Client: The target is a Lactobacillus protein annotated as "pyridoxamine 5'-phosphate oxidase putative domain-containing protein".

Target sequence: MRFLNDDSTNNDFLDFVTDDIHNAVVSTVDKYDHPYAQVCDMLYHTDGKLYLMTKEGNELFNCIKRAPELVITASKGDGTMGSVGIALKGKAYIVDHKYQSEIFATNPYLNQIYASHLEEAKEYMHTIEVQLESGSIYDIRLNPIYQRKFQF

Starting minibinder sequence: GVELTDEEIERLANAFLDSRGPEGDLSAISFLNFLYQFVLGPDDEISPELQARLVRILEEQKAKFLAAHS

Predicted structure:
């Protein structure tokens, strides 16, 4: 995993989020305004926006269709001094198949999942666009611990 | 009932390992989350027989994956 510093841009941070962290807990609200959380892959970013993917009709899809508030958190490493954490806050929107070609191109394992059913799968898989508001990193691999906030 | 052949499970396990990388969370729980994210519906149930096959094949592919990235 790469290191970030005070010279890192928002784009550098999002490269770290999609490429080095990649897998995170996404938290939103359900139709009863109760917390809902699930693990998701952070697949792509451009123009300060982050992109995930969900299947039409899944609980995450239904939650986002109803309300856009979304937080994302992850930690990666050995669980101790070899670890780094991130947090993201923003608003999420279902945007049909926006950037689907780029998502599959940058995440080749998606092609393996669907194999011969790839074109059928692409119809019911929807892109989630996260319009980010803020992000943070807590890097315990560094001494002193590196902390930074990003604004979008 | 969820039906997956051993060949399909092997393919899915390799996609999962690729998605996480050698330093990622390669646990059986993480693999189940991956399957519910990309493959299974929310109401799909995994039989004890299928669960045993998922775990066995994941461990076999994980060993090969980690050896190839050492």
């Amino acid at each position: 995993m790469r290191f970030l510093n005070d010279d890192s841009t928002n784009n550098d941070f999002l490269d770290f989020v999609t490429d080095d962290i990649h897998n995170a807990v996404v938290s939103t609200v359900d139709k009863y305004d109760h917390p809902y959380a699930q693990v998701c892959d952070m697949l792509y970013h451009t123009d300060g926006k982050l992109y995930l993917m969900t299947k039409e009709g899944n609980e995450l899809f239904n939650c986002i269709k109803r309300a856009p508030e979304l937080v994302i958190t992850a930690s990666k490493g050995d669980g101790t001094m070899g670890s780094v954490g991130i947090a993201l806050k923003g608003k999420a929107y279902i945007v049909d198949h926006k950037y689907q070609s780029e998502i599959f191109a940058t995440n080749p394992y998606l092609n393996q999942i669907y194999a011969s059913h790839l074109e059928e799968a692409k119809e019911y898989m929807h892109t989630i666009e996260v319009q980010l508001e803020s992000g943070s990193i807590y890097d315990i691999r560094l001494n002193p611990i590196y902390q930074r906030k990003f604004q979008f | 009932g969820v039906e997956l052949t051993d060949e399909e499970i092997e393919r899915l396990a390799n996609a999962f390992l690729d998605s996480r990388g050698p330093e990622g969370d390669l646990s059986a729980i993480s693999f189940l989350n991956f399957l519910y994210q990309f493959v299974l519906g929310p109401d799909d149930e995994i039989s004890p027989e299928l669960q045993a096959r998922l775990v066995r094949i994941l461990e076999e592919q994980k060993a090969k994956f980690l050896a190839a990235h050492s």

Consultant: All the structures and binding effects discussed here are computed predictions, not measurements.

Client: The first candidate is N14->T, in the binder's helix 1, where N14 only grazes target Q112. True or false: it is predicted to bind about as well as the starting design?

Consultant: True. Threonine grazes Q112 too, so little changes at the interface. The starting sequence remains the working design.

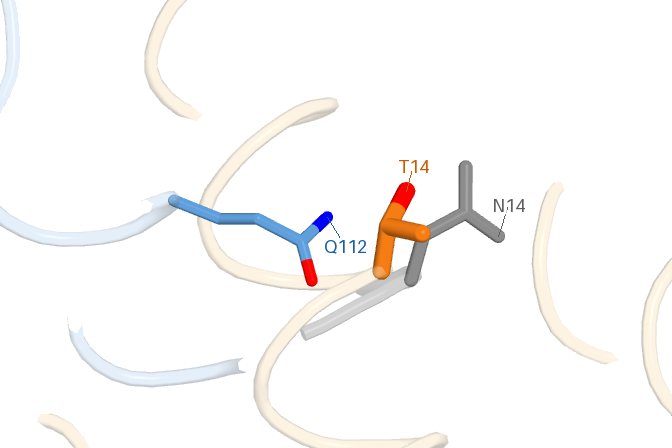
Binder N14->T beside target Q112, with the old side chain in gray, the new one in orange and the target in blue. Here and below, any dashes link polar atoms that lie close in one sampled model; the text goes by what most predictions agree on, which may be fewer bonds.

Client: Next is L12->Y + F38->Y. L12 in helix 1 rests on target I113. F38 in helix 2 lies against target D41, M53, L110 and I113, and its backbone hydrogen-bonds to Y114. Does the binder hold on any differently?

Consultant: Not appreciably, in the prediction. Y12 still meets target I113. Y38 keeps the backbone bond, hydrogen-bonds to target D41 and trades M53 for Y109 and M125. The site seems to accept either aromatic ring. The working design stays.

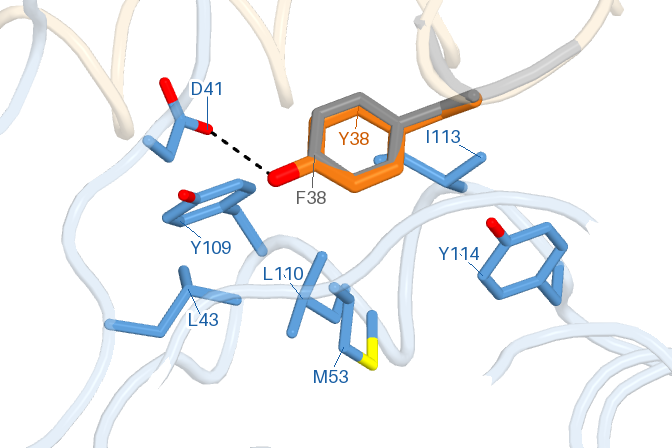
Binder F38->Y among target D41, M53, Y109, L110, I113 and Y114.

Client: Does N14->S + E23->A improve, impair or maintain binding? N14 brushes target Q112, and E23, in a binder loop, brushes target K76.

Consultant: It likely maintains predicted binding. Both new residues make the same glancing contacts, suggesting that neither original side chain contributes much. Neither substitution is kept.

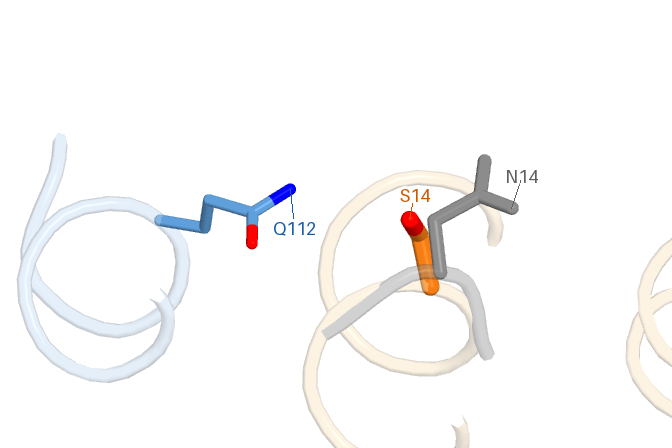
Binder N14->S beside target Q112.

Client: R11 in helix 1 hydrogen-bonds to the backbone of target Q112 and lies against Q112 and A115. What does R11->K do to affinity?

Consultant: Predicted affinity decreases, so R11 stays. Lysine keeps the positive charge but finds no stable contact. The position probably depends on arginine's longer reach and its guanidinium group, which donates hydrogen bonds well to backbone carbonyls.

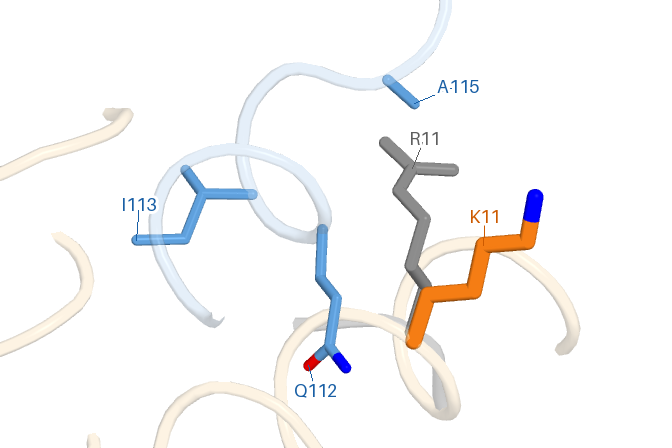
Binder R11->K near target Q112, I113 and A115.

Client: Good or bad for binding: N14->Y + S19->N + V39->Q? In helix 1, N14 skims target Q112 and S19 sits against target Y109. In helix 2, binder V39 bonds through its backbone to target K55.

Consultant: Very bad, as modelled, and the candidate is dropped. The binder cannot be placed reliably on the target, so there are no new contacts to interpret and no way to single out one substitution.

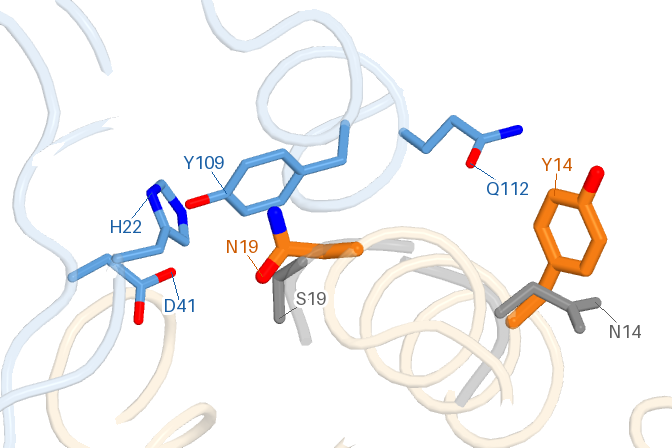
Binder S19->N + N14->Y with target H22, D41, Y109 and Q112.

Client: R11->L replaces the arginine that reaches target Q112 and A115. Is it true that this candidate and the working design bind about equally?

Consultant: No, it is predicted to bind far worse, with no dependable bound arrangement. Leucine's side chain is shorter and cannot donate a hydrogen bond, which plausibly explains the loss. R11 is retained.

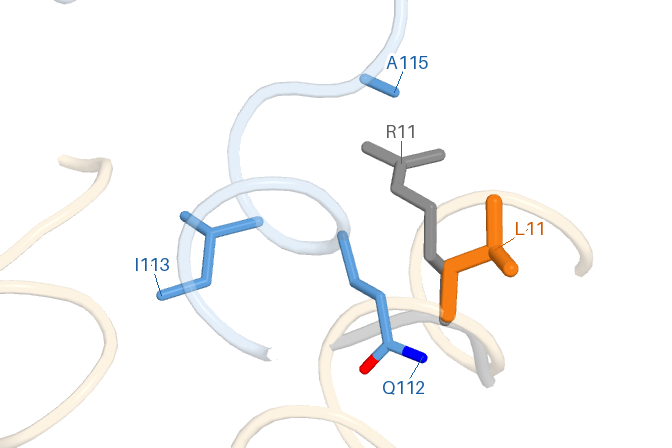
Binder R11->L near target Q112, I113 and A115.

Client: With S27->T + F38->L + L54->I, does the binder's grip change? Its loop residue S27 and helix 3 residue L54 have no lasting target contact, while F38 sits among target D41, M53, L110 and I113.

Consultant: Yes, the predicted grip weakens, and the working design stands. L38 keeps only the backbone bond to target Y114, while T27 and I54 make no stable contact. Binder Q37 leaves target C40 and bonds to the backbone of target V39, and binder L40 gains a backbone bond to target K55. Lost aromatic packing is the likeliest cause, though F38->L is not isolated.

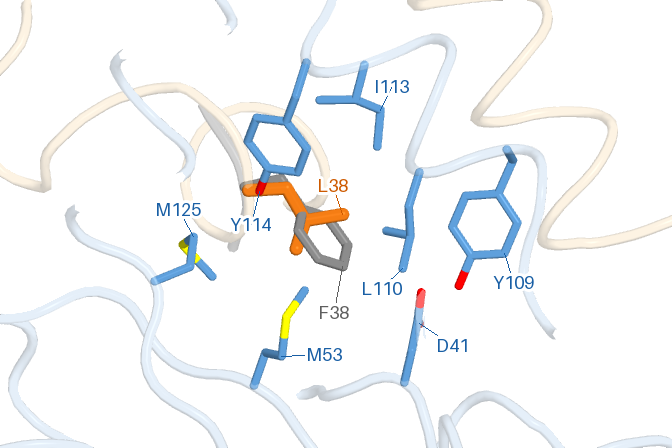
Binder F38->L among target D41, M53, L110, I113 and Y114.

Client: What is your estimate for R11->L + F38->K? It replaces both the arginine on target Q112 and A115 and the ring on target D41, M53, L110 and I113.

Consultant: It is expected to impair binding severely, and is not kept. L11 merely grazes target Q112. K38 forms a salt bridge with target D41 and retains I113 and Y114, but loses M53 and L110. R11->L is already very damaging alone, so lysine's share is unclear, but its salt bridge brings no rescue.

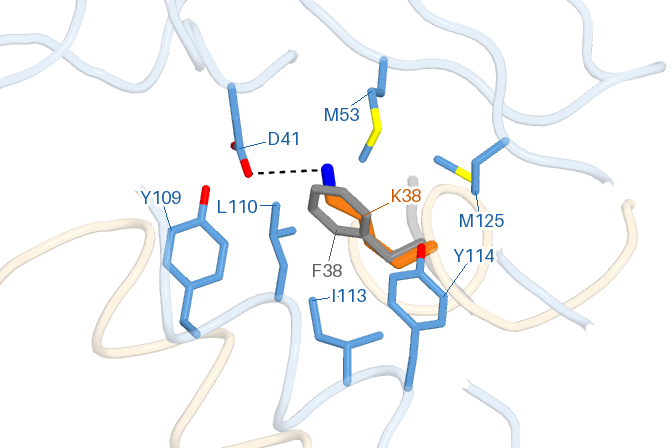
Binder F38->K among target D41, M53, L110, I113 and Y114.

Client: How does T5->S + I29->E affect affinity? T5 is in a binder loop and I29 in helix 2, and neither touches the target consistently.

Consultant: Computed affinity increases, and this becomes the working design. Neither S5 nor E29 settles against the target, so their contacts do not explain the gain, and either could be responsible.

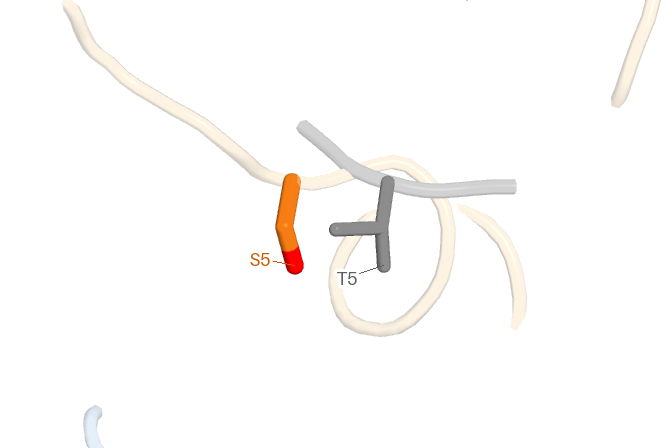
Binder T5->S, with no target residue close enough to draw.

Client: Is V39->E good or bad? This binder valine in helix 2 makes the backbone bond to target K55.

Consultant: Very bad for predicted binding, so valine stays. E39 loses that bond and only brushes target K55, I113 and H117. Other contacts of the working design go too: binder Q37 with the backbone of target M53, binder F38 with target L43, and binder P42 with target G57. Glutamate may unseat this whole stretch, since even a backbone bond depends on the side chain fitting.

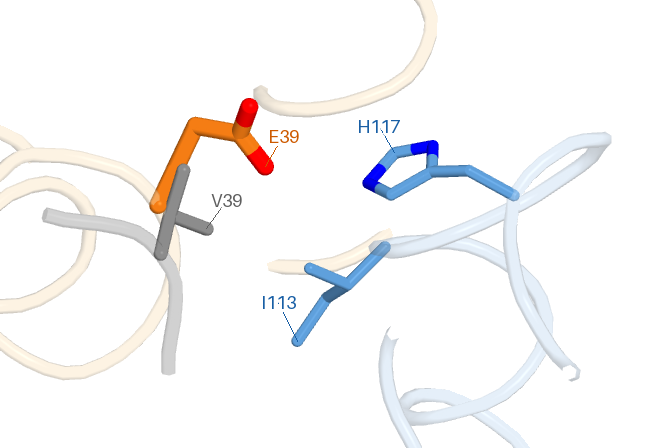
Binder V39->E near target I113 and H117.

Client: Consider R11->Q + F38->M. R11 engages target Q112 and A115, and F38 now lies against target D41, L43, M53, Y109, L110 and I113. True or false: binding stays about equal?

Consultant: False; predicted binding is worse, and both are discarded. Q11 only skims its target neighbors. M38 keeps the backbone bond to target Y114 but packs against just I113 and M125. Contacts shift elsewhere, including a new hydrogen bond from binder S19 to target D41, apparently without making up for the weakened anchors.

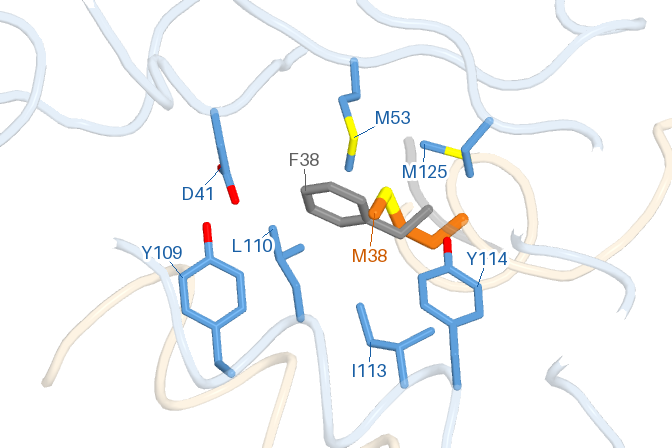
Binder F38->M among target D41, M53, I113, Y114 and M125.

Client: If we swap in S19->Y, where the helix 1 serine rests on target Y109, does the binder hold on differently?

Consultant: Yes, its modelled hold is far weaker, and no trustworthy placement emerges. Tyrosine may be too bulky for the space beside target Y109. Serine stays.

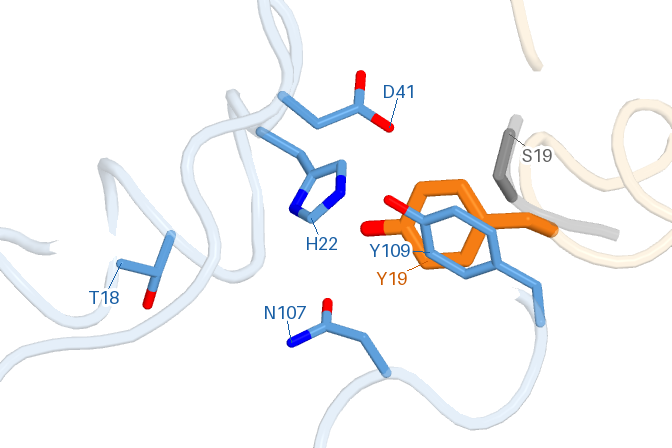
Binder S19->Y with target T18, H22, D41, N107 and Y109.

Client: Would A15->Y + N33->S + Q37->M improve, impair or maintain binding? A15 in helix 1 touches target Q112. In helix 2, N33 touches target V39, while Q37 lies on target C40 and D41 and hydrogen-bonds to the backbones of D41 and M53.

Consultant: It is predicted to impair binding greatly, leaving the bound geometry uncertain, and is set aside. Methionine cannot reproduce glutamine's side-chain hydrogen bonds, and tyrosine could crowd position 15, but these effects cannot be separated.

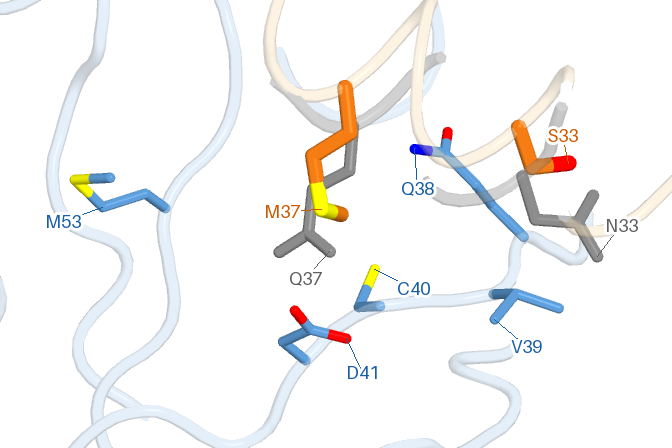
Binder Q37->M + N33->S with target Q38, V39, C40, D41 and M53.

Client: Evaluate R11->Y + S19->L, which changes the helix 1 residues facing target Q112 and A115, and target Y109, respectively.

Consultant: Predicted affinity falls sharply, with no reliable picture of the complex. That fits the earlier losses on replacing R11 or enlarging S19 alone. The working design is unchanged.

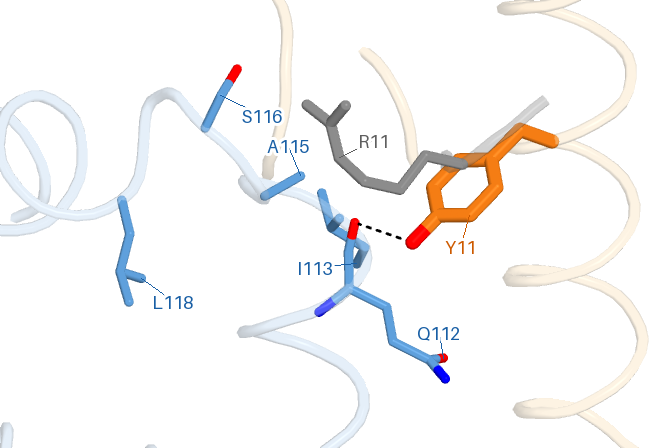
Binder R11->Y near target Q112, I113, A115, S116 and L118.

Client: Y36 in helix 2 lightly touches target Q38 and N58. Good or bad: Y36->S?

Consultant: Good, according to the prediction, and it joins the working design. Serine brushes the same residues, so the contacts offer no clear reason. Perhaps a bulky ring is poorly suited to this polar edge.

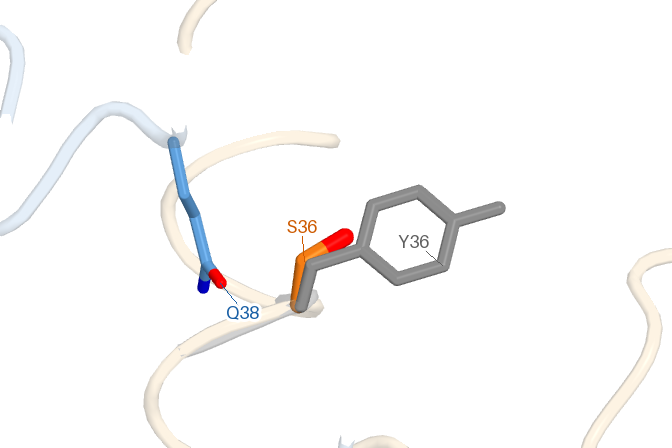
Binder Y36->S beside target Q38.

Client: Does D18->T + N33->I gain or lose affinity against the new working design? D18 in helix 1 skims target Y109 and Q112, and binder N33 rests on target V39.

Consultant: It loses a great deal of predicted affinity and is dropped. T18 settles on target Y109 and binder V39 gains target L118, but I33 has no stable contact. Binder Q37 also loses its packing on target D41 and its bonds to the D41 and M53 backbones. Branched isoleucine might disturb Q37 one helical turn away, although neither substitution is isolated.

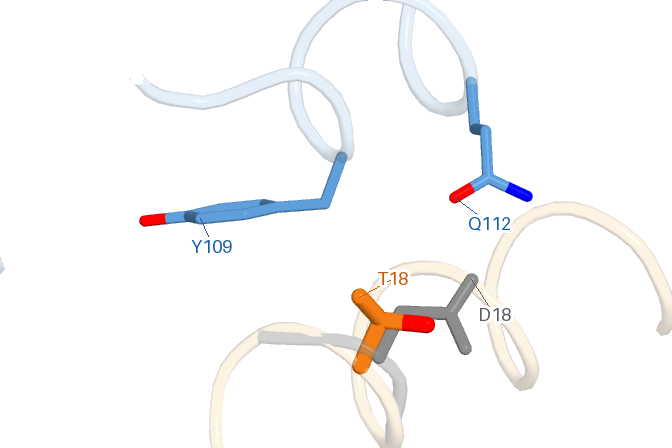
Binder D18->T beside target Y109 and Q112.

Client: N33->D alone changes that same neighbor of target V39. True or false: it binds about as well as the working design?

Consultant: True, as computed. Aspartate has nearly asparagine's shape and still rests on target V39, so the charge seems tolerated. The working design keeps N33.

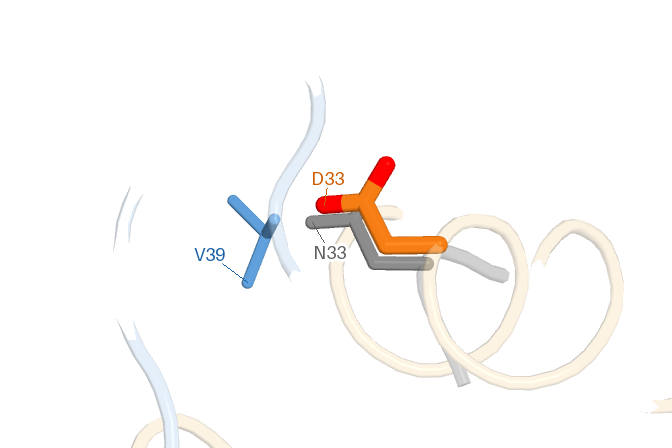
Binder N33->D beside target V39.

Client: Does L32->R + N33->D + S36->R, all in helix 2, alter the binder's hold? L32 has no persistent target contact, N33 meets target V39, and S36 grazes target Q38 and N58.

Consultant: Yes, it is predicted to hold on better, and becomes the working design. D33 adds a hydrogen bond to the backbone of target V39, R36 bonds through its own backbone to target N58, and R32 makes no stable contact. Binder R11 exchanges a bond to the backbone of target A115 for one to I113, while binder E8 loses target H117. The new bonds may seat helix 2 better. Since N33->D alone changes little, the gain probably needs at least one of the arginines.

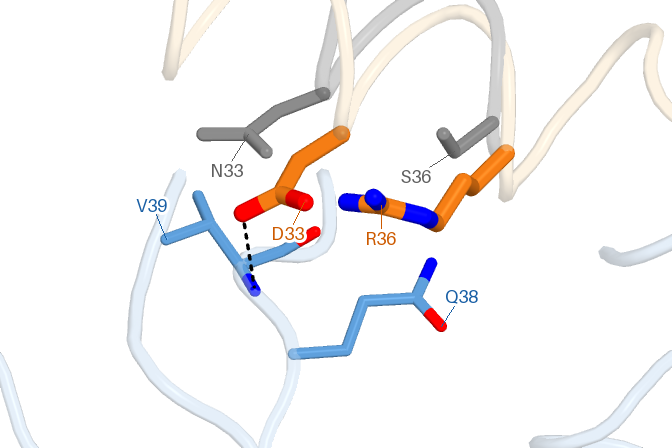
Binder S36->R + N33->D with target Q38 and V39.

Client: Binder R11 now bonds to the backbones of target Q112 and I113 and lies against Q112 and A115. Does R11->K lose or gain affinity in this setting?

Consultant: It loses predicted affinity, so arginine stays. Lysine again finds no lasting contact, and binder D33 loses its bond to target V39, although binder D18 gains one to target Q112. Charge alone again appears insufficient.

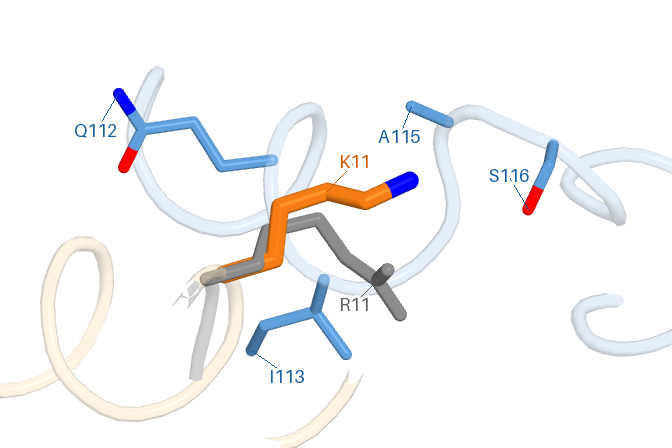
Binder R11->K near target Q112, I113, A115 and S116.

Client: Which design is best overall?

Consultant: The one carrying T5->S + I29->E + L32->R + N33->D + Y36->R. It is predicted to bind far better than the start, with a confidently modelled interface.

Its sequence: GVELSDEEIERLANAFLDSRGPEGDLSAESFRDFLRQFVLGPDDEISPELQARLVRILEEQKAKFLAAHS

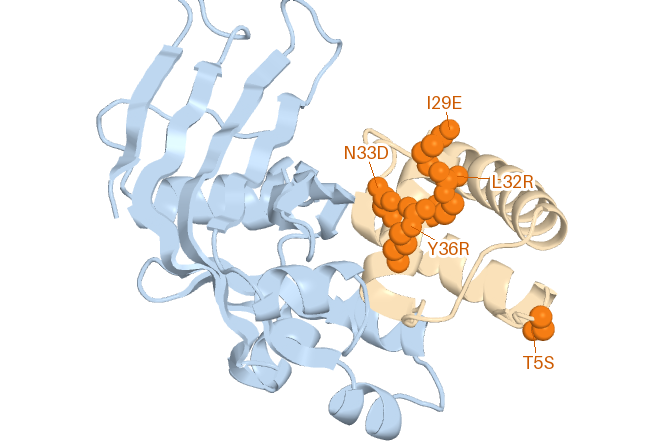
The whole final complex, with the target pale blue, the binder pale orange and the side chains that differ from the start as orange spheres.

Client: What does this target want from a binder?

Consultant: On binder helix 1, the predictions favor arginine at 11 to reach the backbone of target Q112 and I113, and leucine or tyrosine at 12 against I113. They favor a small residue at 19, beside target Y109, and possibly at 15. Binder R20 forms a salt bridge with target D41, though no candidate tests it.

On helix 2, they favor an aromatic ring at 38 for the largely hydrophobic patch around target M53, L110 and I113, glutamine at 37 to bond with the target's strand backbone, valine at 39, and asparagine or aspartate at 33. The evidence for 37 and 38 comes only from combined substitutions.

They argue against replacing binder R11, even with lysine, and against bulk at 19, glutamate at 39 or a nonaromatic residue at 38. The predicted gains come with those anchors intact and polar side chains at or beyond the interface's edge, such as serine or arginine in place of binder Y36.